Researcher: The target is a bacterial nucleotidyltransferase: MNEQLEKFLKVLKILLKKLDGIDFALLGTFNLSLQGIEIIPGDLDLLTDDEGIEKISQIFKSTVAKEKEVGYKETQFQIEGIEVHVVSNKKNSLRPQNFKKHLVWIEKEGLKIPCMSLESELSFYQQAGREKDRGKVRLIQERLQKLK

The starting nanobody, numbered sequentially along its chain, is: QVQLVESGGGLVQAGGSLRLSCAASGRTSDTFVFGWFRQAPGKEREIVGAIIWSSGSTYYADSVRGRVTISRDYAQNTVYLQMNSLKPEDTAVYYCAAYDRDSSGIMLGPSEYDYWGQGTQVTVSS

Computed backbone of the complex, before any changes:
């Protein structure tokens, strides 16, 4: 396991302990990496609901901001130099409203990790349609084909 | 258009050190990822390491971890690969490559990199 992934797992262990009792799911490049995609994570991204983001912001003393058009909430903070980004899902967001129905539980180094499914990640990137995400879309599609 | 030019390759004895340079020109961006790849005879091109231009965050492949350092020079738009404790198995053509990243992550596959240099030969003798 490479040094960057070790750092992310260490931070995730802290999060799993501090966020006990809060519903959330892992998103983004770390989620993709844990599910077998060859990518090195840059940030640690979490999805939660409105109740969860308020609790998380209180634990880490971070500021909650509201996105102007869709109205989802977001907060960010650092743990041991790793940027952690948290978003709440909202009606009309590109993320699933009931994210808990889209969880995949990944076991890694004794941790049970609530992750968003690769299918939900693919749907998000495809709907977002950003040119910079074309590589991620291809890698997710290839991974899903291998899992069939 | 971005152009990448490597330099600094050569012959070195095992245990020695070498520094490769990659000069970037053209329409570069703060959101670029620069990667160093190598290809030994008869083998596929593999990543050695990478650097996110804006943050300086680095990644190193396990095969070279602890022996290489990637750094950057903002003023000269140049990326360096410092290699120490070289082994005969490090013998390869070394390539500088780049792509314009999204907001997170470093892609590891050569097919994900849009711009490539011509390569520079590194030969490590026993």
């Amino acid at each position: 396991m490479n040094e960057q992934l070790e750092k992310f797992l260490k931070v995730l262990k802290i999060l799993l302990k501090k966020l006990d009792g809060i519903d959330f799911a892992l998103l983004g490049t770390f989620n993709l990496s844990l599910q077998g995609i060859e990518i090195i994570p840059g940030d640690l991204d979490l999805l939660t609901d409105d109740e969860g983001i308020e609790k998380i912001s209180q634990i880490f003393k971070s500021t909650v901001a509201k996105e102007k058009e869709v109205g989802y909430k977001e907060t960010q903070f650092q743990i041991e130099g790793i940027e952690v980004h948290v978003v709440s899902n909202k009606k009309n967001s590109l993320r699933p409203q009931n994210f808990k129905k889209h969880l995949v539980w990944i076991e890694k180094e004794g941790l049970k990790i609530p992750c968003m499914s690769l299918e939900s990640e693919l749907s998000f990137y495809q709907q977002a349609g950003r040119e910079k995400d074309r590589g991620k879309v291809r890698l997710i599609q290839e991974r899903l084909q291998k899992l069939k | 258009q971005v152009q990448l030019v490597e330099s600094g390759g050569g012959l070195v004895q095992a245990g020695g050190s070498l520094r490769l340079s990659c000069a970037a020109s053209g329409r570069t961006s703060d959101t670029f990822v620069f990667g160093w790849f190598r290809q030994a005879p008869g083998k596929e091109r593999e990543i050695v390491g990478a650097i996110i231009w804006s943050s300086g965050s680095t990644y190193y492949a396990d095969s070279v971890r602890g022996r290489v350092t990637i750094s950057r020079d903002y003023a000269q738009n140049t990326v360096y690969l410092q290699m120490n404790s070289l082994k005969p198995e490090d013998t390869a053509v070394y390539y500088c490559a780049a792509y314009d990243r999204d907001s997170s992550g470093i892609m590891l596959g050569p097919s994900e990199y849009d711009y490539w240099g011509q390569g520079t030969q590194v030969t490590v003798s026993s």

Modeller: All structures and binding changes here are computed predictions, not laboratory measurements.

Researcher: What does S104->D + L108->F, in the binder's CDR3, do?

Modeller: It underperforms the starting design in silico. Originally, binder S104 grazes target T29, G42 and D43, while L108 rests against target E38 and I40. The variant has no reliable pose. An aspartate near D43 could be repelled, but either substitution may be responsible.

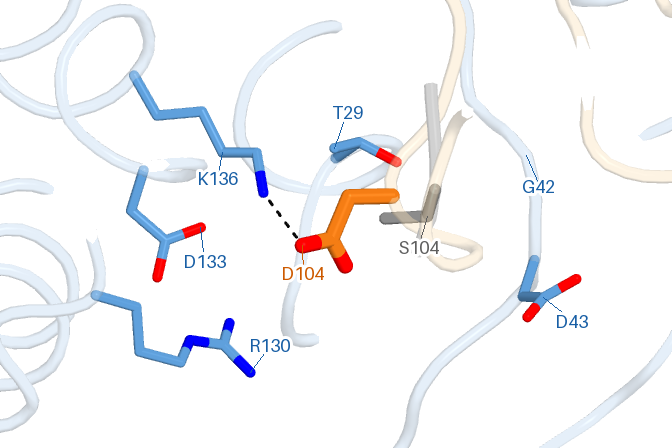
S104->D near target T29, G42 and D43, with the old side chain gray, the new one orange and target residues blue. Throughout, dashed lines are the polar contacts of just the one model drawn; the text goes by what most predictions agree on, which may be fewer bonds.

Researcher: And D100->E + E112->G, also in CDR3?

Modeller: The modelled interaction gets much stronger, making this the current lead. Binder D100 has no stable contact, and E100 only brushes target K132. Position 112 gives up a salt bridge to target R138, leaving glycine lightly touching G135, R138 and L139. Binder Y59 loses target N2, but I106 gains packing against target I40, and binder L108 and G109 now hydrogen-bond to target E38, backbone to backbone. Glycine may let the loop settle closer, although the two substitutions are not separated.

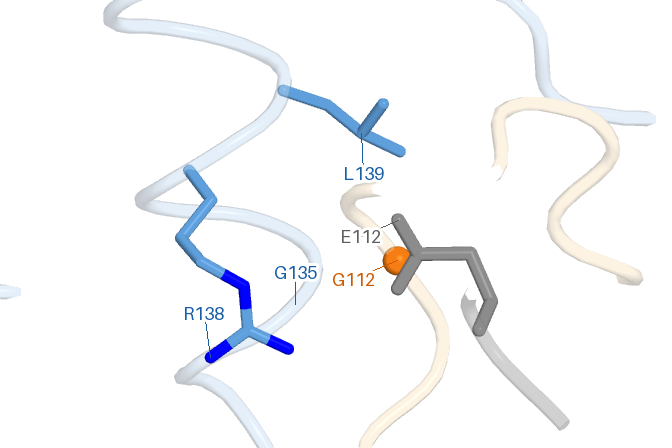
E112->G beside target G135, R138 and L139.

Researcher: What about L108->I + G112->E?

Modeller: This is predicted to bind far worse than the current lead, and no dependable pose emerges. In the lead, binder L108 lies along target E38, I39 and I40. Isoleucine branches closer to the backbone and might disturb that fit, while restoring glutamate at 112 might undo the loop's settling.

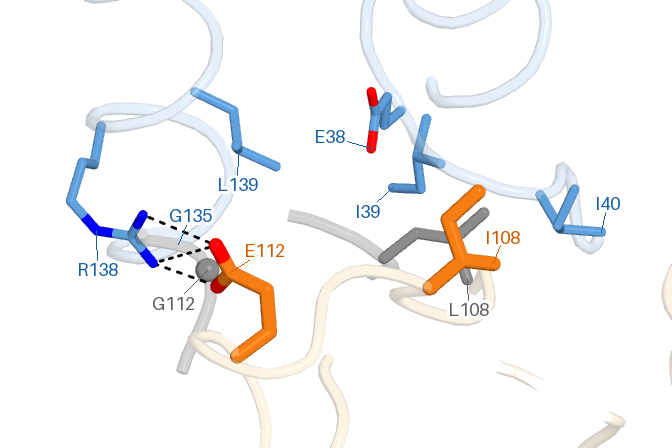
L108->I + G112->E with target E38 to I40, G135, R138 and L139.

Researcher: How does G109->Q + G112->L fare?

Modeller: It is expected to hurt badly. In the lead, binder G109 bonds to the backbone of target E38, and G112 skims the helix carrying target R138. The variant cannot be placed with confidence. Perhaps one or both sites lack room for a side chain.

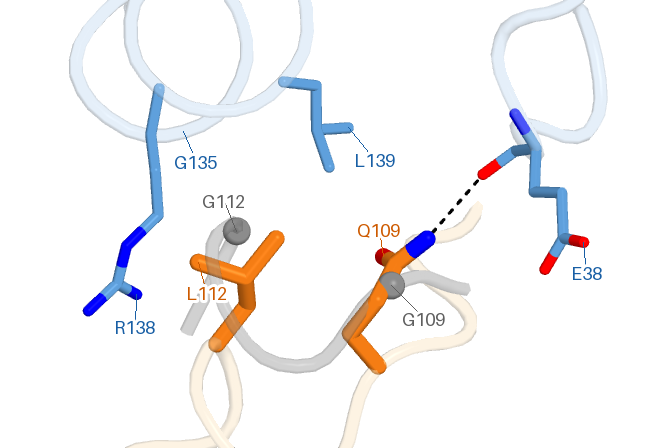
G109->Q + G112->L near target E38, G135, R138 and L139.

Researcher: What happens with D102->N + I106->T in CDR3?

Modeller: The pair is predicted to be neutral, so the lead stays. Binder D102 forms a salt bridge with target K136 but sits near the like-charged D133. Asparagine hydrogen-bonds to both and still leans on target K132, plausibly trading away an attraction and a repulsion together. Binder T106, branched like isoleucine, retains the packing and backbone bond with target I40.

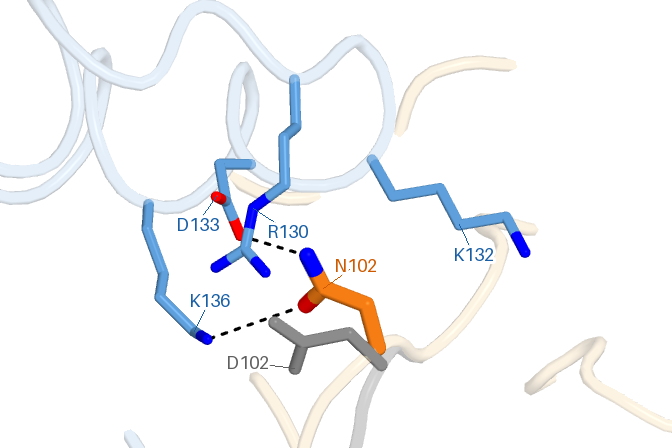
D102->N among target R130, K132, D133 and K136.

Researcher: And D102->Q + Y113->E?

Modeller: Here the modelled interaction gets much weaker, with no trustworthy pose. Glutamine removes binder D102's charge and lengthens its reach beside target K136. Since asparagine appears tolerated, charge loss alone seems an unlikely cause. Binder Y113 only grazes target R138 in the lead, but its ring might support the loop.

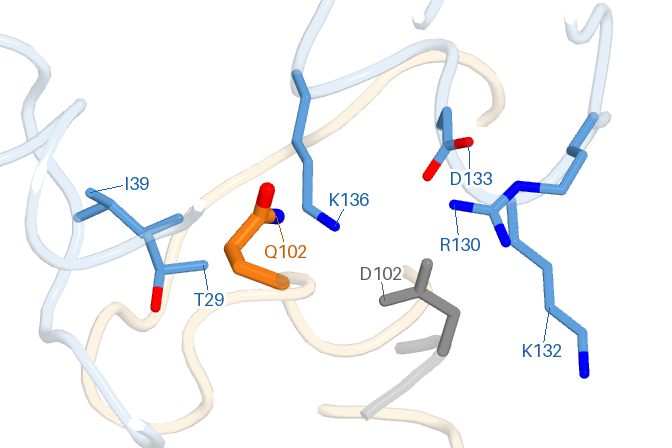
D102->Q, overlaid on the lead's pose, near target K132, D133 and K136.

Researcher: What about Y59->G in CDR2 with G109->I?

Modeller: That combination is predicted to be strongly deleterious. It removes the binder ring lying against target I40 and adds a branched side chain where the binder meets the backbone of target E38. Crowding at 109 is plausible, but the pose is too uncertain to show it.

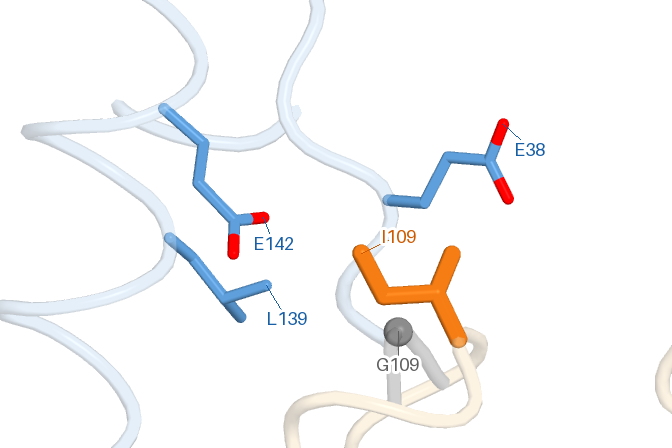
G109->I near target E38, L139 and E142.

Researcher: How about S104->A + G105->P in CDR3?

Modeller: It underperforms by a wide margin in silico, and its placement is unresolved. In the lead, both binder residues lightly touch target T29, I40, P41 and G42. Alanine removes a hydroxyl, while proline restricts the backbone and removes its amide hydrogen, so either could upset this stretch.

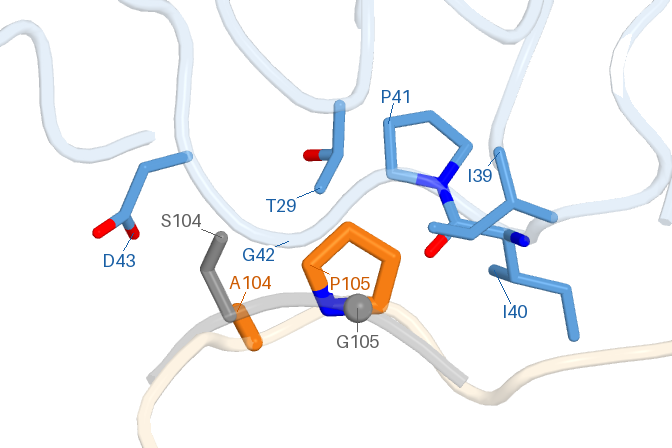
S104->A + G105->P, overlaid on the lead's pose, near target T29 and I39 to D43.

Researcher: What does Y59->V + I106->V give?

Modeller: Predicted binding is essentially unchanged, and the lead is kept. Binder V59 loses tyrosine's contact with target I40, whereas V106 keeps both its packing and its backbone bond there. Binder L108 also picks up target M1. The ring at 59 therefore looks dispensable in this setting.

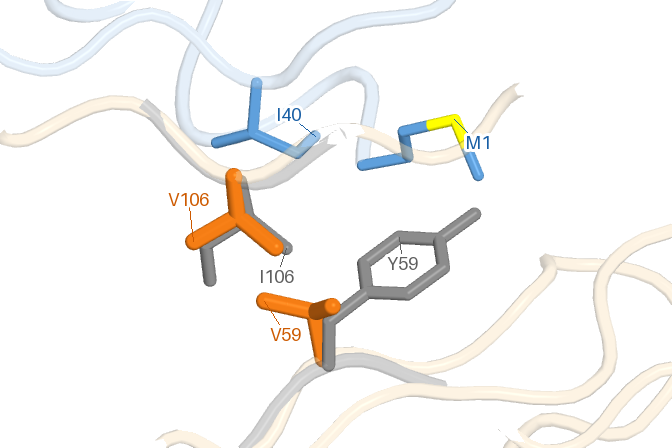
Y59->V + I106->V with target M1 and I40.

Researcher: And L108->F + Y113->D?

Modeller: Binding is predicted to be much worse. No credible pose remains to compare with binder L108's fit along target E38 to I40, or Y113's light touch on target R138. Both F108 and an acidic residue at 113 have appeared in earlier losing pairs, so the blame stays unassigned.

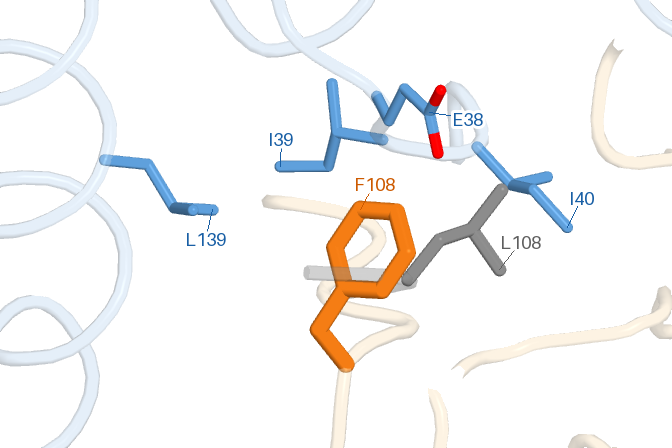
L108->F beside target E38, I39, I40 and L139.

Researcher: What about Y59->F + S104->L?

Modeller: This is expected to hurt. Binder F59 rests on target I40 just as tyrosine does. L104 presses against target G42, replacing serine's light contacts with T29 and I40 to G42. Since 59 seems tolerant, a bulky nonpolar group at 104 is the likelier cause.

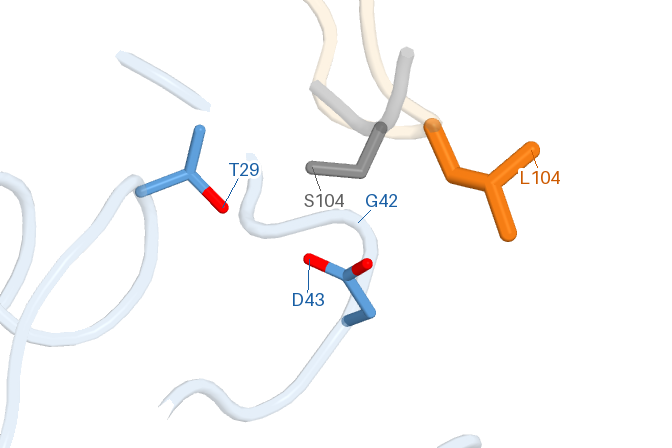
S104->L near target T29, G42 and D43.

Researcher: How does R101->E + L108->Y in CDR3 do?

Modeller: It outperforms the current lead in silico and takes its place. Binder Y108 preserves leucine's backbone bond to target E38 and its packing along E38 to I40, and also reaches target M1. Neither arginine nor glutamate at binder 101 makes a steady contact, though the charge reversal might suit the basic target helix nearby. Tyrosine's reach may help too, but bulk alone is a poor explanation, given the phenylalanine variants.

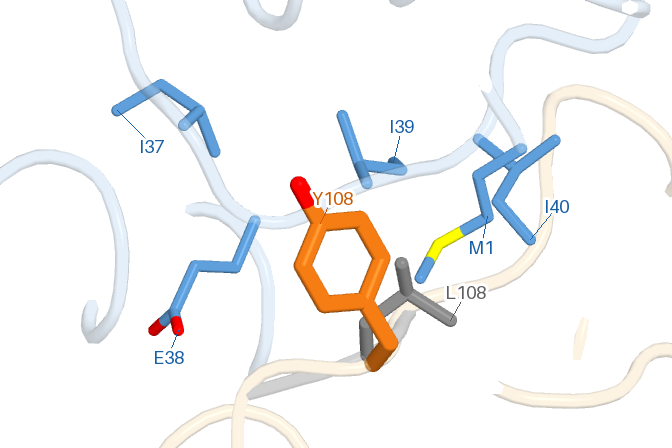
L108->Y with target M1 and I37 to I40.

Researcher: And G105->I + M107->Y?

Modeller: The modelled interaction gets weaker than the new lead's. Binder I105 packs against target T29 and I39, where glycine only skims the surface. Y107 touches the same target residues as methionine: I39, G135, K136 and L139. Binder S111 gains target L139, but D102 loses its contacts with target K132, D133 and K136, including the salt bridge. The added bulk may shift the loop.

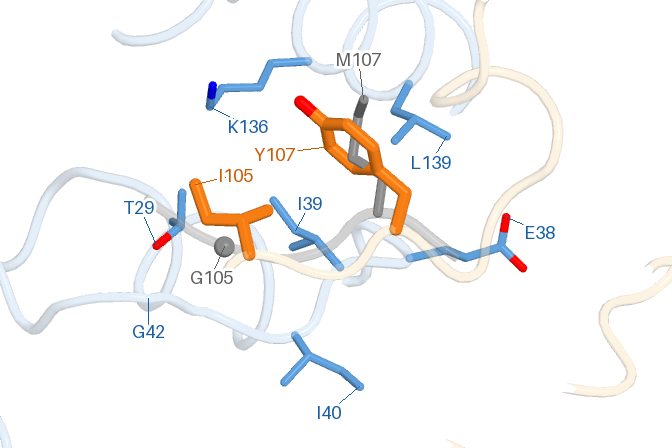
G105->I + M107->Y among target T29, I39, K136 and L139.

Researcher: What about S111->E + D114->Q in CDR3?

Modeller: These are predicted to be highly deleterious. In the lead, binder S111 hydrogen-bonds to target R138 and E142, and D114 forms salt bridges with target R134 and R138. E111 merely lies against E142, acid beside acid, while neutral Q114 only brushes target E131 and those arginines. Binder S104 also loses its backbone bond to target G42. Poorer charge matching is a likely explanation.

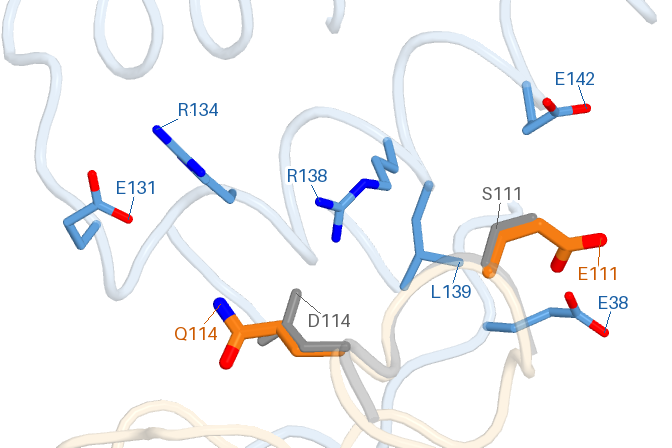
S111->E + D114->Q near target E131, R134, R138 and E142.

Researcher: And D102->E + G109->L?

Modeller: The variant is predicted to bind far worse, without a convincing pose. Glutamate keeps binder D102's charge but may be too long for its place by target K132 and K136. Leucine may obstruct binder G109's backbone bond to target E38. Every replacement of G109 comes in a losing pair, which is suggestive but never isolates it.

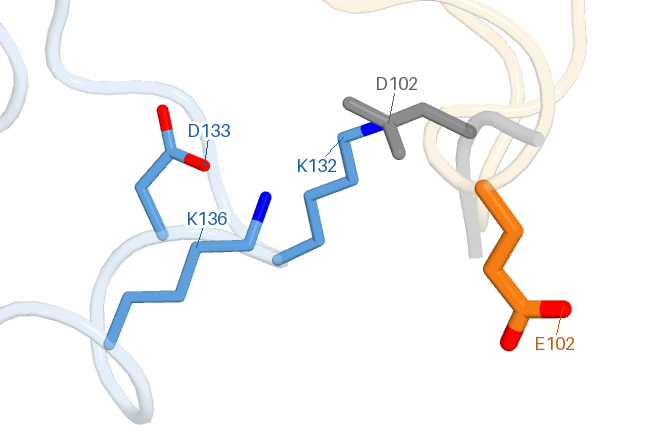
D102->E near target K132, D133 and K136.

Researcher: Which design is best overall?

Modeller: The one carrying D100->E + R101->E + L108->Y + E112->G. It has a confidently modelled interface and is predicted to bind far better than the start: QVQLVESGGGLVQAGGSLRLSCAASGRTSDTFVFGWFRQAPGKEREIVGAIIWSSGSTYYADSVRGRVTISRDYAQNTVYLQMNSLKPEDTAVYYCAAYEEDSSGIMYGPSGYDYWGQGTQVTVSS

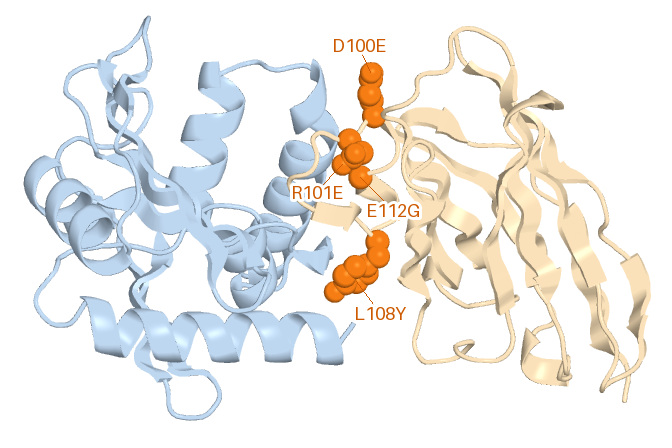
The final complex, target pale blue and binder pale orange, with side chains that differ from the start as orange spheres.

Researcher: What does this target want from a binder?

Modeller: The predictions favor a CDR3 that pairs its backbone with target E38, I40 and G42, through binder positions 108 and 109, 106, and 104 respectively. They favor tyrosine at 108 alongside E101, methionine at 107 between target I39 and L139, and a branched residue at 106. Binder 59 is more permissive.

Along the target helix, they favor short polar side chains: aspartate or asparagine at binder 102 by K136, serine at 104 bonding to T29 and K136, serine at 111 by E142, and aspartate at 114 for R134 and R138. Glycine is preferred at binder 105, 109 and 112, the last bonding to target R138 through its backbone.

With the caveat that every substitution comes paired, the predictions argue against enlarging those glycines, lengthening 102, replacing S104, making 113 acidic, or setting an acid against target E142.